# Side-chain swaps in a minibinder for a (2Fe-2S) ferredoxin domain

The starting design is an 87-residue helical minibinder set against a (2Fe-2S) ferredoxin domain-containing protein from the Terrabacteria group.

Target sequence: MKSLAELKKIREEAANKINLRTAKDGYRVVVGMATCGITAGARPVLAAFVDQVAAKHLDNVTVTQVGCLGECALEPVVEVFDANGNRTTYAEVHVEDVEHIIEQHIIGGKVITEKTLEAIKAAK

Starting design: SYEEIFELLFLLIMYANVVPELSRDVKEEIRELFREVDEDDEEDREEILDFISEIIRKVEKEKIDDDDKRIIKELLEIIADLIREEN

Predicted starting complex, target first:
Amino acid sequence: MKSLAELKKIREEAANKINLRTAKDGYRVVVGMATCGITAGARPVLAAFVDQVAAKHLDNVTVTQVGCLGECALEPVVEVFDANGNRTTYAEVHVEDVEHIIEQHIIGGKVITEKTLEAIKAAK
Amino acid sequence: SYEEIFELLFLLIMYANVVPELSRDVKEEIRELFREVDEDDEEDREEILDFISEIIRKVEKEKIDDDDKRIIKELLEIIADLIREEN
């Protein structure tokens, strides 16, 4: 069993190497994992992104997670950063939406406007 | 806790994707491990632990940097320990 200090060291080593080795001119997908027990919906979304990015051989796409993205009422929230650093925030993302985001936005370069946080807030 | 297990699994997936020369087969198995744990019920734990052991054995055979090999193996070992403790 590794000690708490050893676990922290390994986590830091891995995180540092990820940061140094991540391509800056590719796409990043960030899935928000809410802190208050609502994560069950975000886990399947994260898993779907990981699986489909790999299945489609999208080597320029990095999938990451963070804690709360500040929009707990509209979870699952997914941020997509393009190669230029432009951020698109999607809200109420379901597993069924993952393929659409990957094919239309990440591959096709076209934001899914009706799923953006801004559009969902305006419709409410 | 399962939250710690998933955090470490996701860290491992991200890390494996940036390891030079790591085989696609090992990367795929790490992603499958994530999915297996996510779908886990208590009846499948031994199967998941055996899968982790298999991945560790394959990582030992990889022609990658020794530091990367160590980090992947240590993360997998911690994940296995946490899974055992969830009983």

The binder's first helix lies between the target's Leu7–Arg21 and Arg43–Ala54 helical stretches, making mostly hydrophobic contacts. Its second helix meets the target around Asp51, while its fourth runs from target Met1 to Arg21. All structures and binding outcomes here are computed, and none comes from an experiment. Each candidate is built from, and compared with, the incumbent, the best design so far.

## V18Q, R24Q and I71W

Together, V18Q, R24Q and I71W are expected to reduce affinity. In the incumbent, Val18 rests against target Ile18 and Arg21, Arg24 grazes target His57, and Ile71 covers target Ile10 and Lys17. The candidate has no reliable placement, so the cause is unresolved.

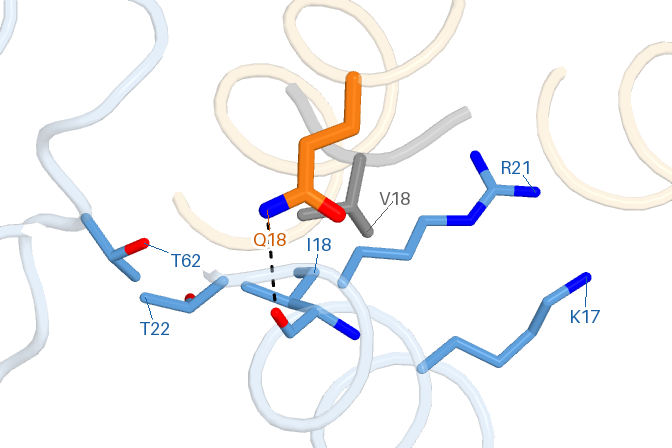
V18Q near target Ile18 and Arg21, with the old side chain gray, the new one orange and target residues blue. The close-ups each come from a single predicted structure, whose polar contacts are dashed; the description keeps to bonds found in a majority of the models.

## M14N, R35D and E74D

The combination of M14N, R35D and E74D is predicted to be harmless, and the incumbent stays. Asn14 gives up methionine's contacts with target Ile18 and Thr64 but hydrogen-bonds to the target's Val63 backbone. Asp35 replaces a salt bridge to target Asp51 with a like-charge approach, while Asp74 gains a bridge to target Lys2. Gains and losses may cancel.

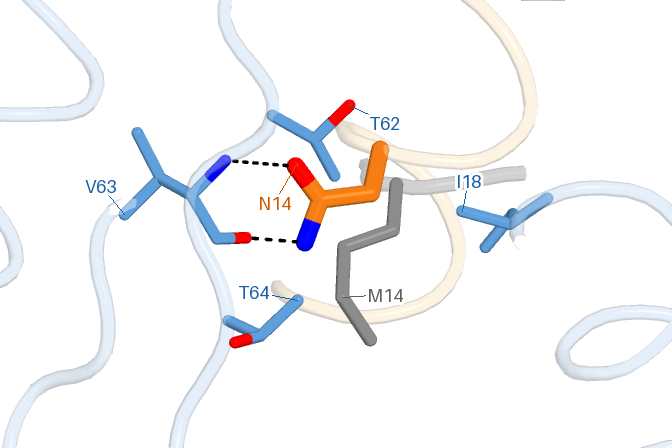
M14N with target Ile18, Thr62, Val63 and Thr64.

## E7Q and D68Y

Pairing E7Q with D68Y is predicted to be harmful. Binder Glu7 forms a salt bridge with target Arg11, and binder Asp68 with target Lys17 and Arg21. Both swaps remove a complementary charge, which may explain why the model cannot settle on a binding mode.

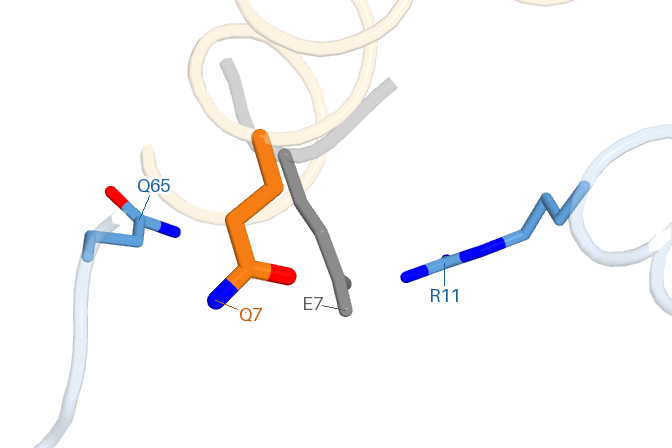
E7Q beside target Arg11 and Gln65.

## L75K and D81N

L75K with D81N is expected to reduce affinity. The binder's Leu75 sits against target Ile10, and its Asp81 against target Met1. A charge beside that isoleucine is a plausible liability, but the candidate's placement is uncertain and neither swap is tested alone.

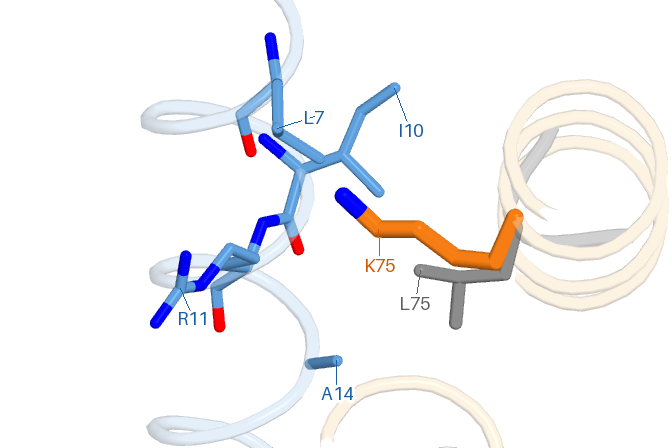
L75K laid onto the earlier design's pose, near target Leu7, Ile10 and Ala14.

## R70K and E74Q

Affinity is expected to hold roughly steady with R70K and E74Q, and neither is kept. Lys70 does not maintain arginine's salt bridge to target Glu13, and Gln74 touches target Ile10 but leaves target Lys2. Those lost contacts may be dispensable, or offset as binder Met14 and Ile71 reach target Gln65 and Glu13, respectively.

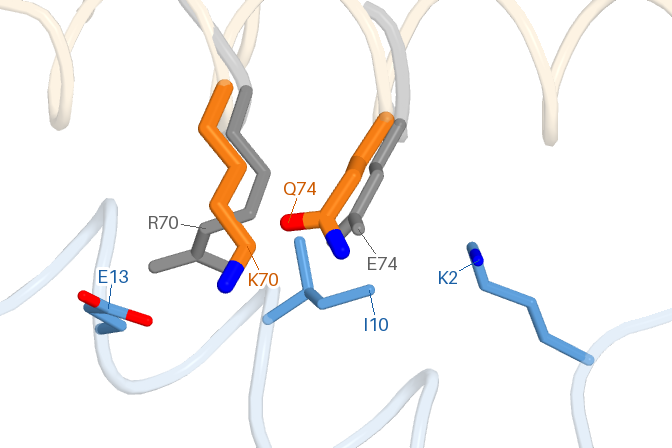
E74Q and R70K with target Lys2, Ile10 and Glu13.

## L11Q, V18I and D68W

The model predicts that L11Q, V18I and D68W are harmful together. They put a polar group where leucine meets target Arg11 and Ala14, enlarge the side chain beside target Ile18, and remove the acid serving target Lys17 and Arg21. No dependable pose emerges to distinguish these effects.

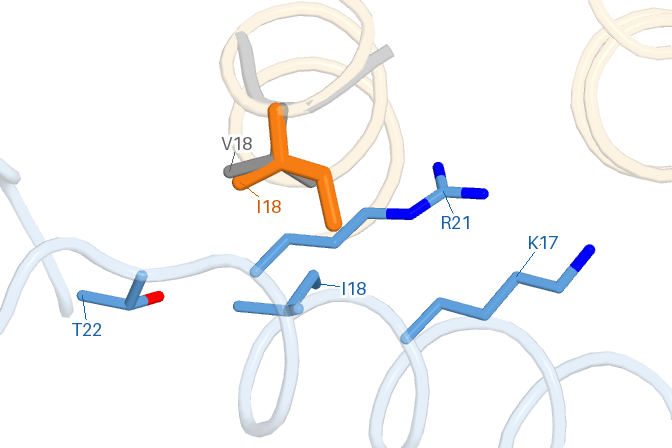
V18I laid onto the earlier design's pose, beside target Ile18 and Arg21.

## L11V, P20D and D81I

Reduced affinity is expected from L11V, P20D and D81I. Valine may be too short to replace leucine against target Arg11 and Ala14. However, the binder also changes Pro20, which brushes target Arg21, and Asp81 beside target Met1, and the resulting complex is too uncertain to interpret.

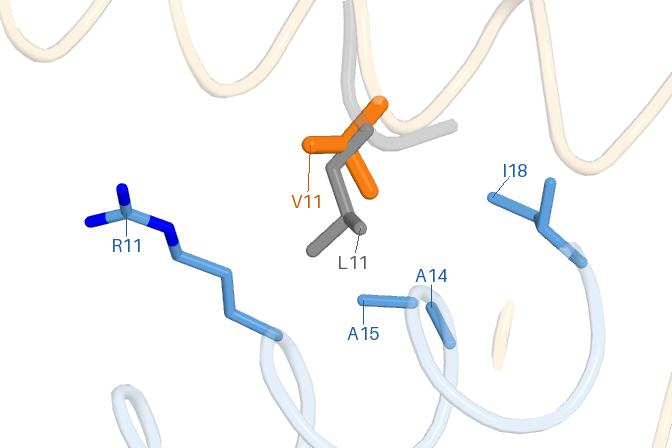
L11V near target Arg11, Ala14 and Ile18.

## Y15F, R24Y and L82K

Y15F, R24Y and L82K are expected to enhance affinity, and this candidate becomes the incumbent. Phe15 keeps tyrosine's contacts with target Ala14, Lys17 and Ile18, suggesting that the hydroxyl is unnecessary. Tyr24 lies against target His57, which arginine only skimmed, and Lys82 adds a faint contact with target Leu7. The new ring contact could contribute, but the credit belongs to the group.

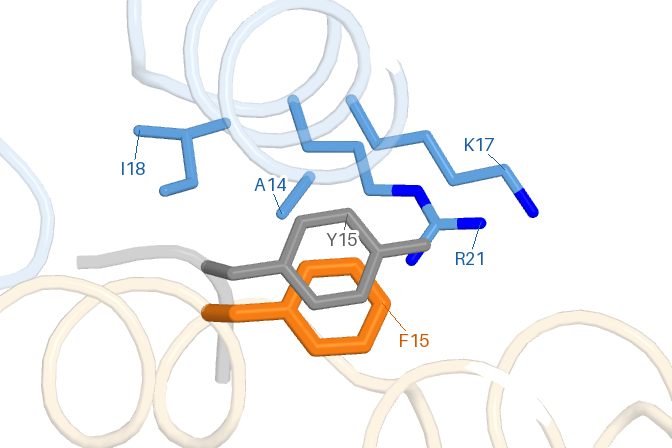
Y15F against target Ala14, Lys17 and Ile18.

## R35K

On its own, R35K is predicted to be harmless. Lysine preserves the salt bridge to target Asp51, so either positive side chain appears to serve. The incumbent retains Arg35.

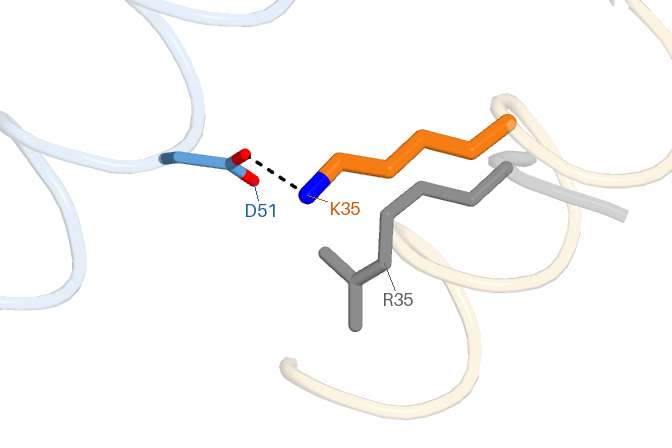
R35K opposite target Asp51.

## E7D and V18I

E7D and V18I are jointly predicted to be harmful. The shorter Asp7 keeps the charge but loses the salt bridge, only grazing target Arg11. Binder Ile18 still meets target Ile18 and Arg21, without valine's backbone hydrogen bond to the latter. Binder Phe10 also loses target Val50 and Gln65, and binder Arg35 its salt bridge, suggesting a wider shift in fit.

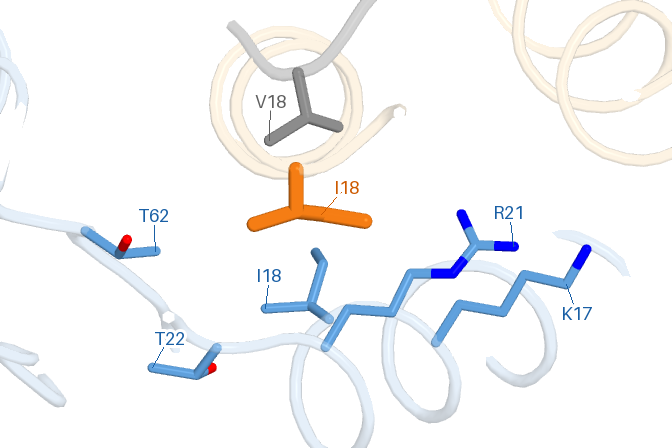
V18I with target Lys17, Ile18 and Arg21.

## E7N and D68W

Combining E7N with D68W is expected to reduce affinity sharply. The binder again loses the acids facing target Arg11, Lys17 and Arg21, and cannot be placed with confidence. This pair alone cannot show which loss matters more.

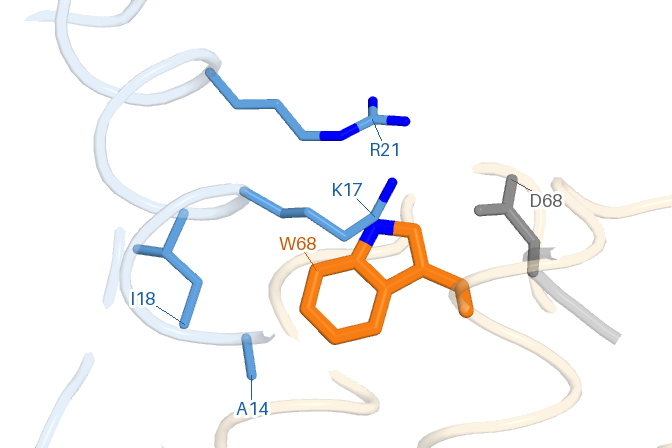
D68W near target Lys17 and Arg21.

## L11W

The single swap L11W is predicted to be harmful. Leucine fits against target Arg11 and Ala14, whereas tryptophan contacts target Ala15 and Ile18 instead. The large ring probably cannot occupy leucine's space, and its new contacts seem not to compensate.

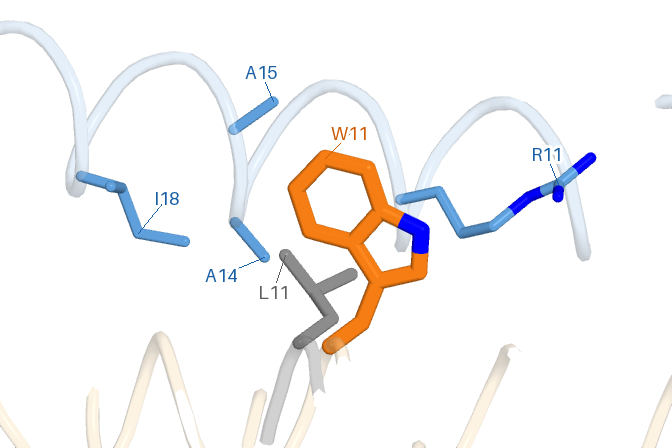
L11W among target Arg11, Ala14, Ala15 and Ile18.

## I13L and E74A

I13L plus E74A is predicted to be helpful, and both enter the incumbent. Leu13 keeps isoleucine's contact with target Val50, while Ala74 keeps target Ile10 and lets go of target Lys2. Elsewhere, binder Tyr2 gains a hydrogen bond to target Arg43, and binder Phe6 reaches target Leu46. The first helix may sit better, though neither swap can claim that alone.

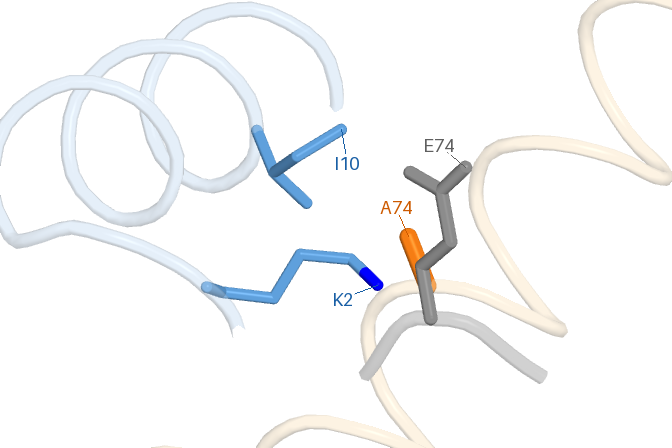
E74A with target Lys2 and Ile10.

## D68F

D68F alone is expected to reduce affinity greatly. Phenylalanine cannot form aspartate's salt bridges to target Lys17 and Arg21, and the pose becomes unreliable. Every aromatic tried here belongs to a poorer candidate, consistent with lost charge pairing, excess bulk or both.

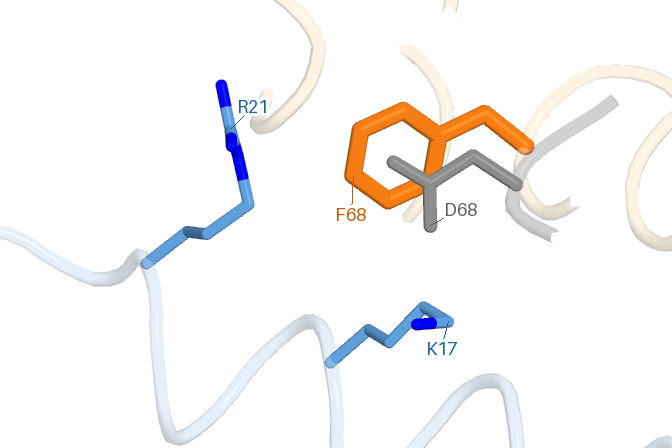
D68F facing target Lys17 and Arg21.

## F10V

F10V is expected to enhance affinity substantially and joins the incumbent. Phenylalanine touches target Leu46, Thr64 and Gln65, while the smaller valine settles against target Val50. Binder Phe6 now reaches target Ala47, Leu13 reaches target Ala54, and Glu7 hydrogen-bonds to target Gln65. The binder gives up the Tyr2 hydrogen bond and Met14's contact with target Ile18. Removing the ring probably lets the helix seat more snugly.

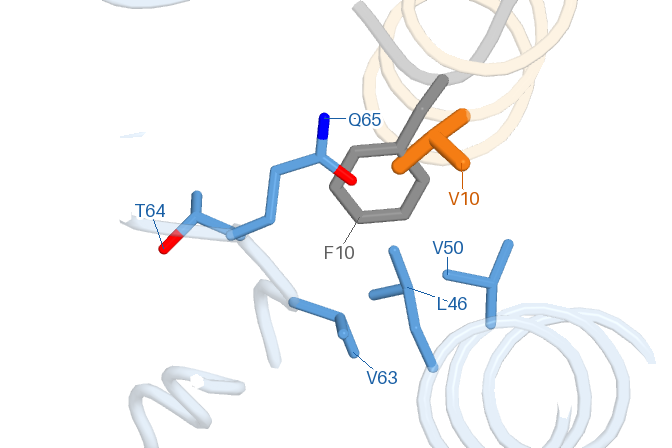
F10V among target Leu46, Val50, Thr64 and Gln65.

## E7N and P20E

The pair E7N and P20E is predicted to be harmless, leaving the incumbent in place. Asn7 keeps glutamate's hydrogen bond to target Gln65, which needs no charge, and Glu20 loses proline's light touch on target Arg21. Binder Tyr2 and Asp38 gain a hydrogen bond and a salt bridge, respectively, to target Arg43.

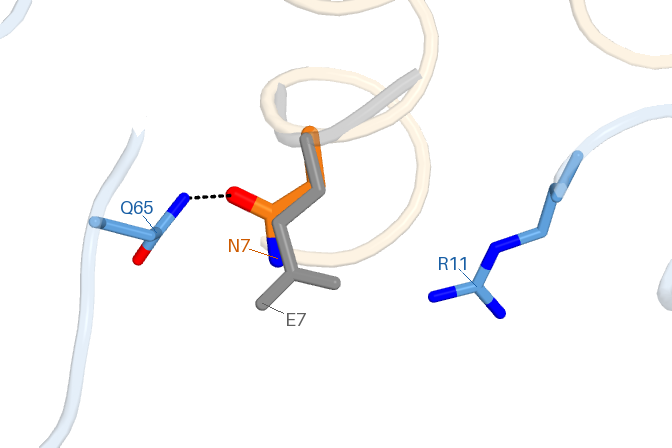
E7N beside target Arg11 and Gln65.

## What the target wants from a binder

The best design carries F10V, I13L, Y15F, R24Y, E74A and L82K. It has a confidently modelled interface and is predicted to bind far better than the start.

Final design: SYEEIFELLVLLLMFANVVPELSYDVKEEIRELFREVDEDDEEDREEILDFISEIIRKVEKEKIDDDDKRIIKALLEIIADKIREEN

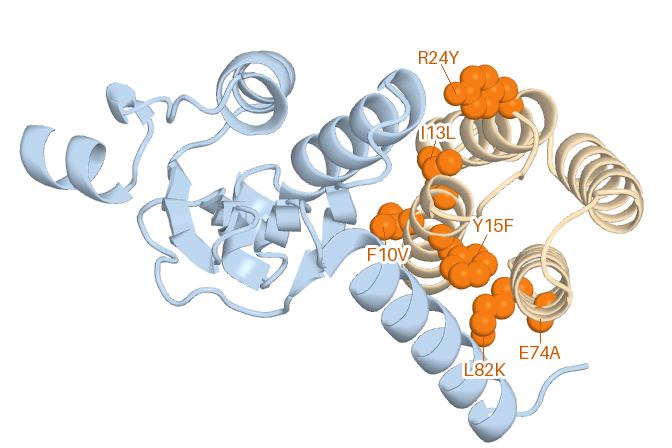
The final complex, with the target pale blue, the binder pale orange and side chains that differ from the start as orange spheres.

The predictions favor a hydrophobic first helix with carefully sized side chains. Binder Val10 and Leu13 meet target Val50, Leu11 fits target Arg11 and Ala14, and Phe15 and Val18 cover target Ile18. The single swaps argue against phenylalanine at binder position 10 and tryptophan at 11.

Among polar contacts, they most clearly favor binder Asp68 opposite target Lys17 and Arg21, where aromatic replacements should be avoided. Binder position 35 accepts arginine or lysine against target Asp51. Once Val10 is present, position 7 appears to accept either an acid or an amide as a partner for target Gln65.

Support for binder Leu13, Phe15, Tyr24 against target His57, Lys82, and a nonpolar Ile71, Ala74 and Leu75 along the target's Ile10–Lys17 stretch comes only from grouped swaps, so these are reasonable defaults whose individual value remains open.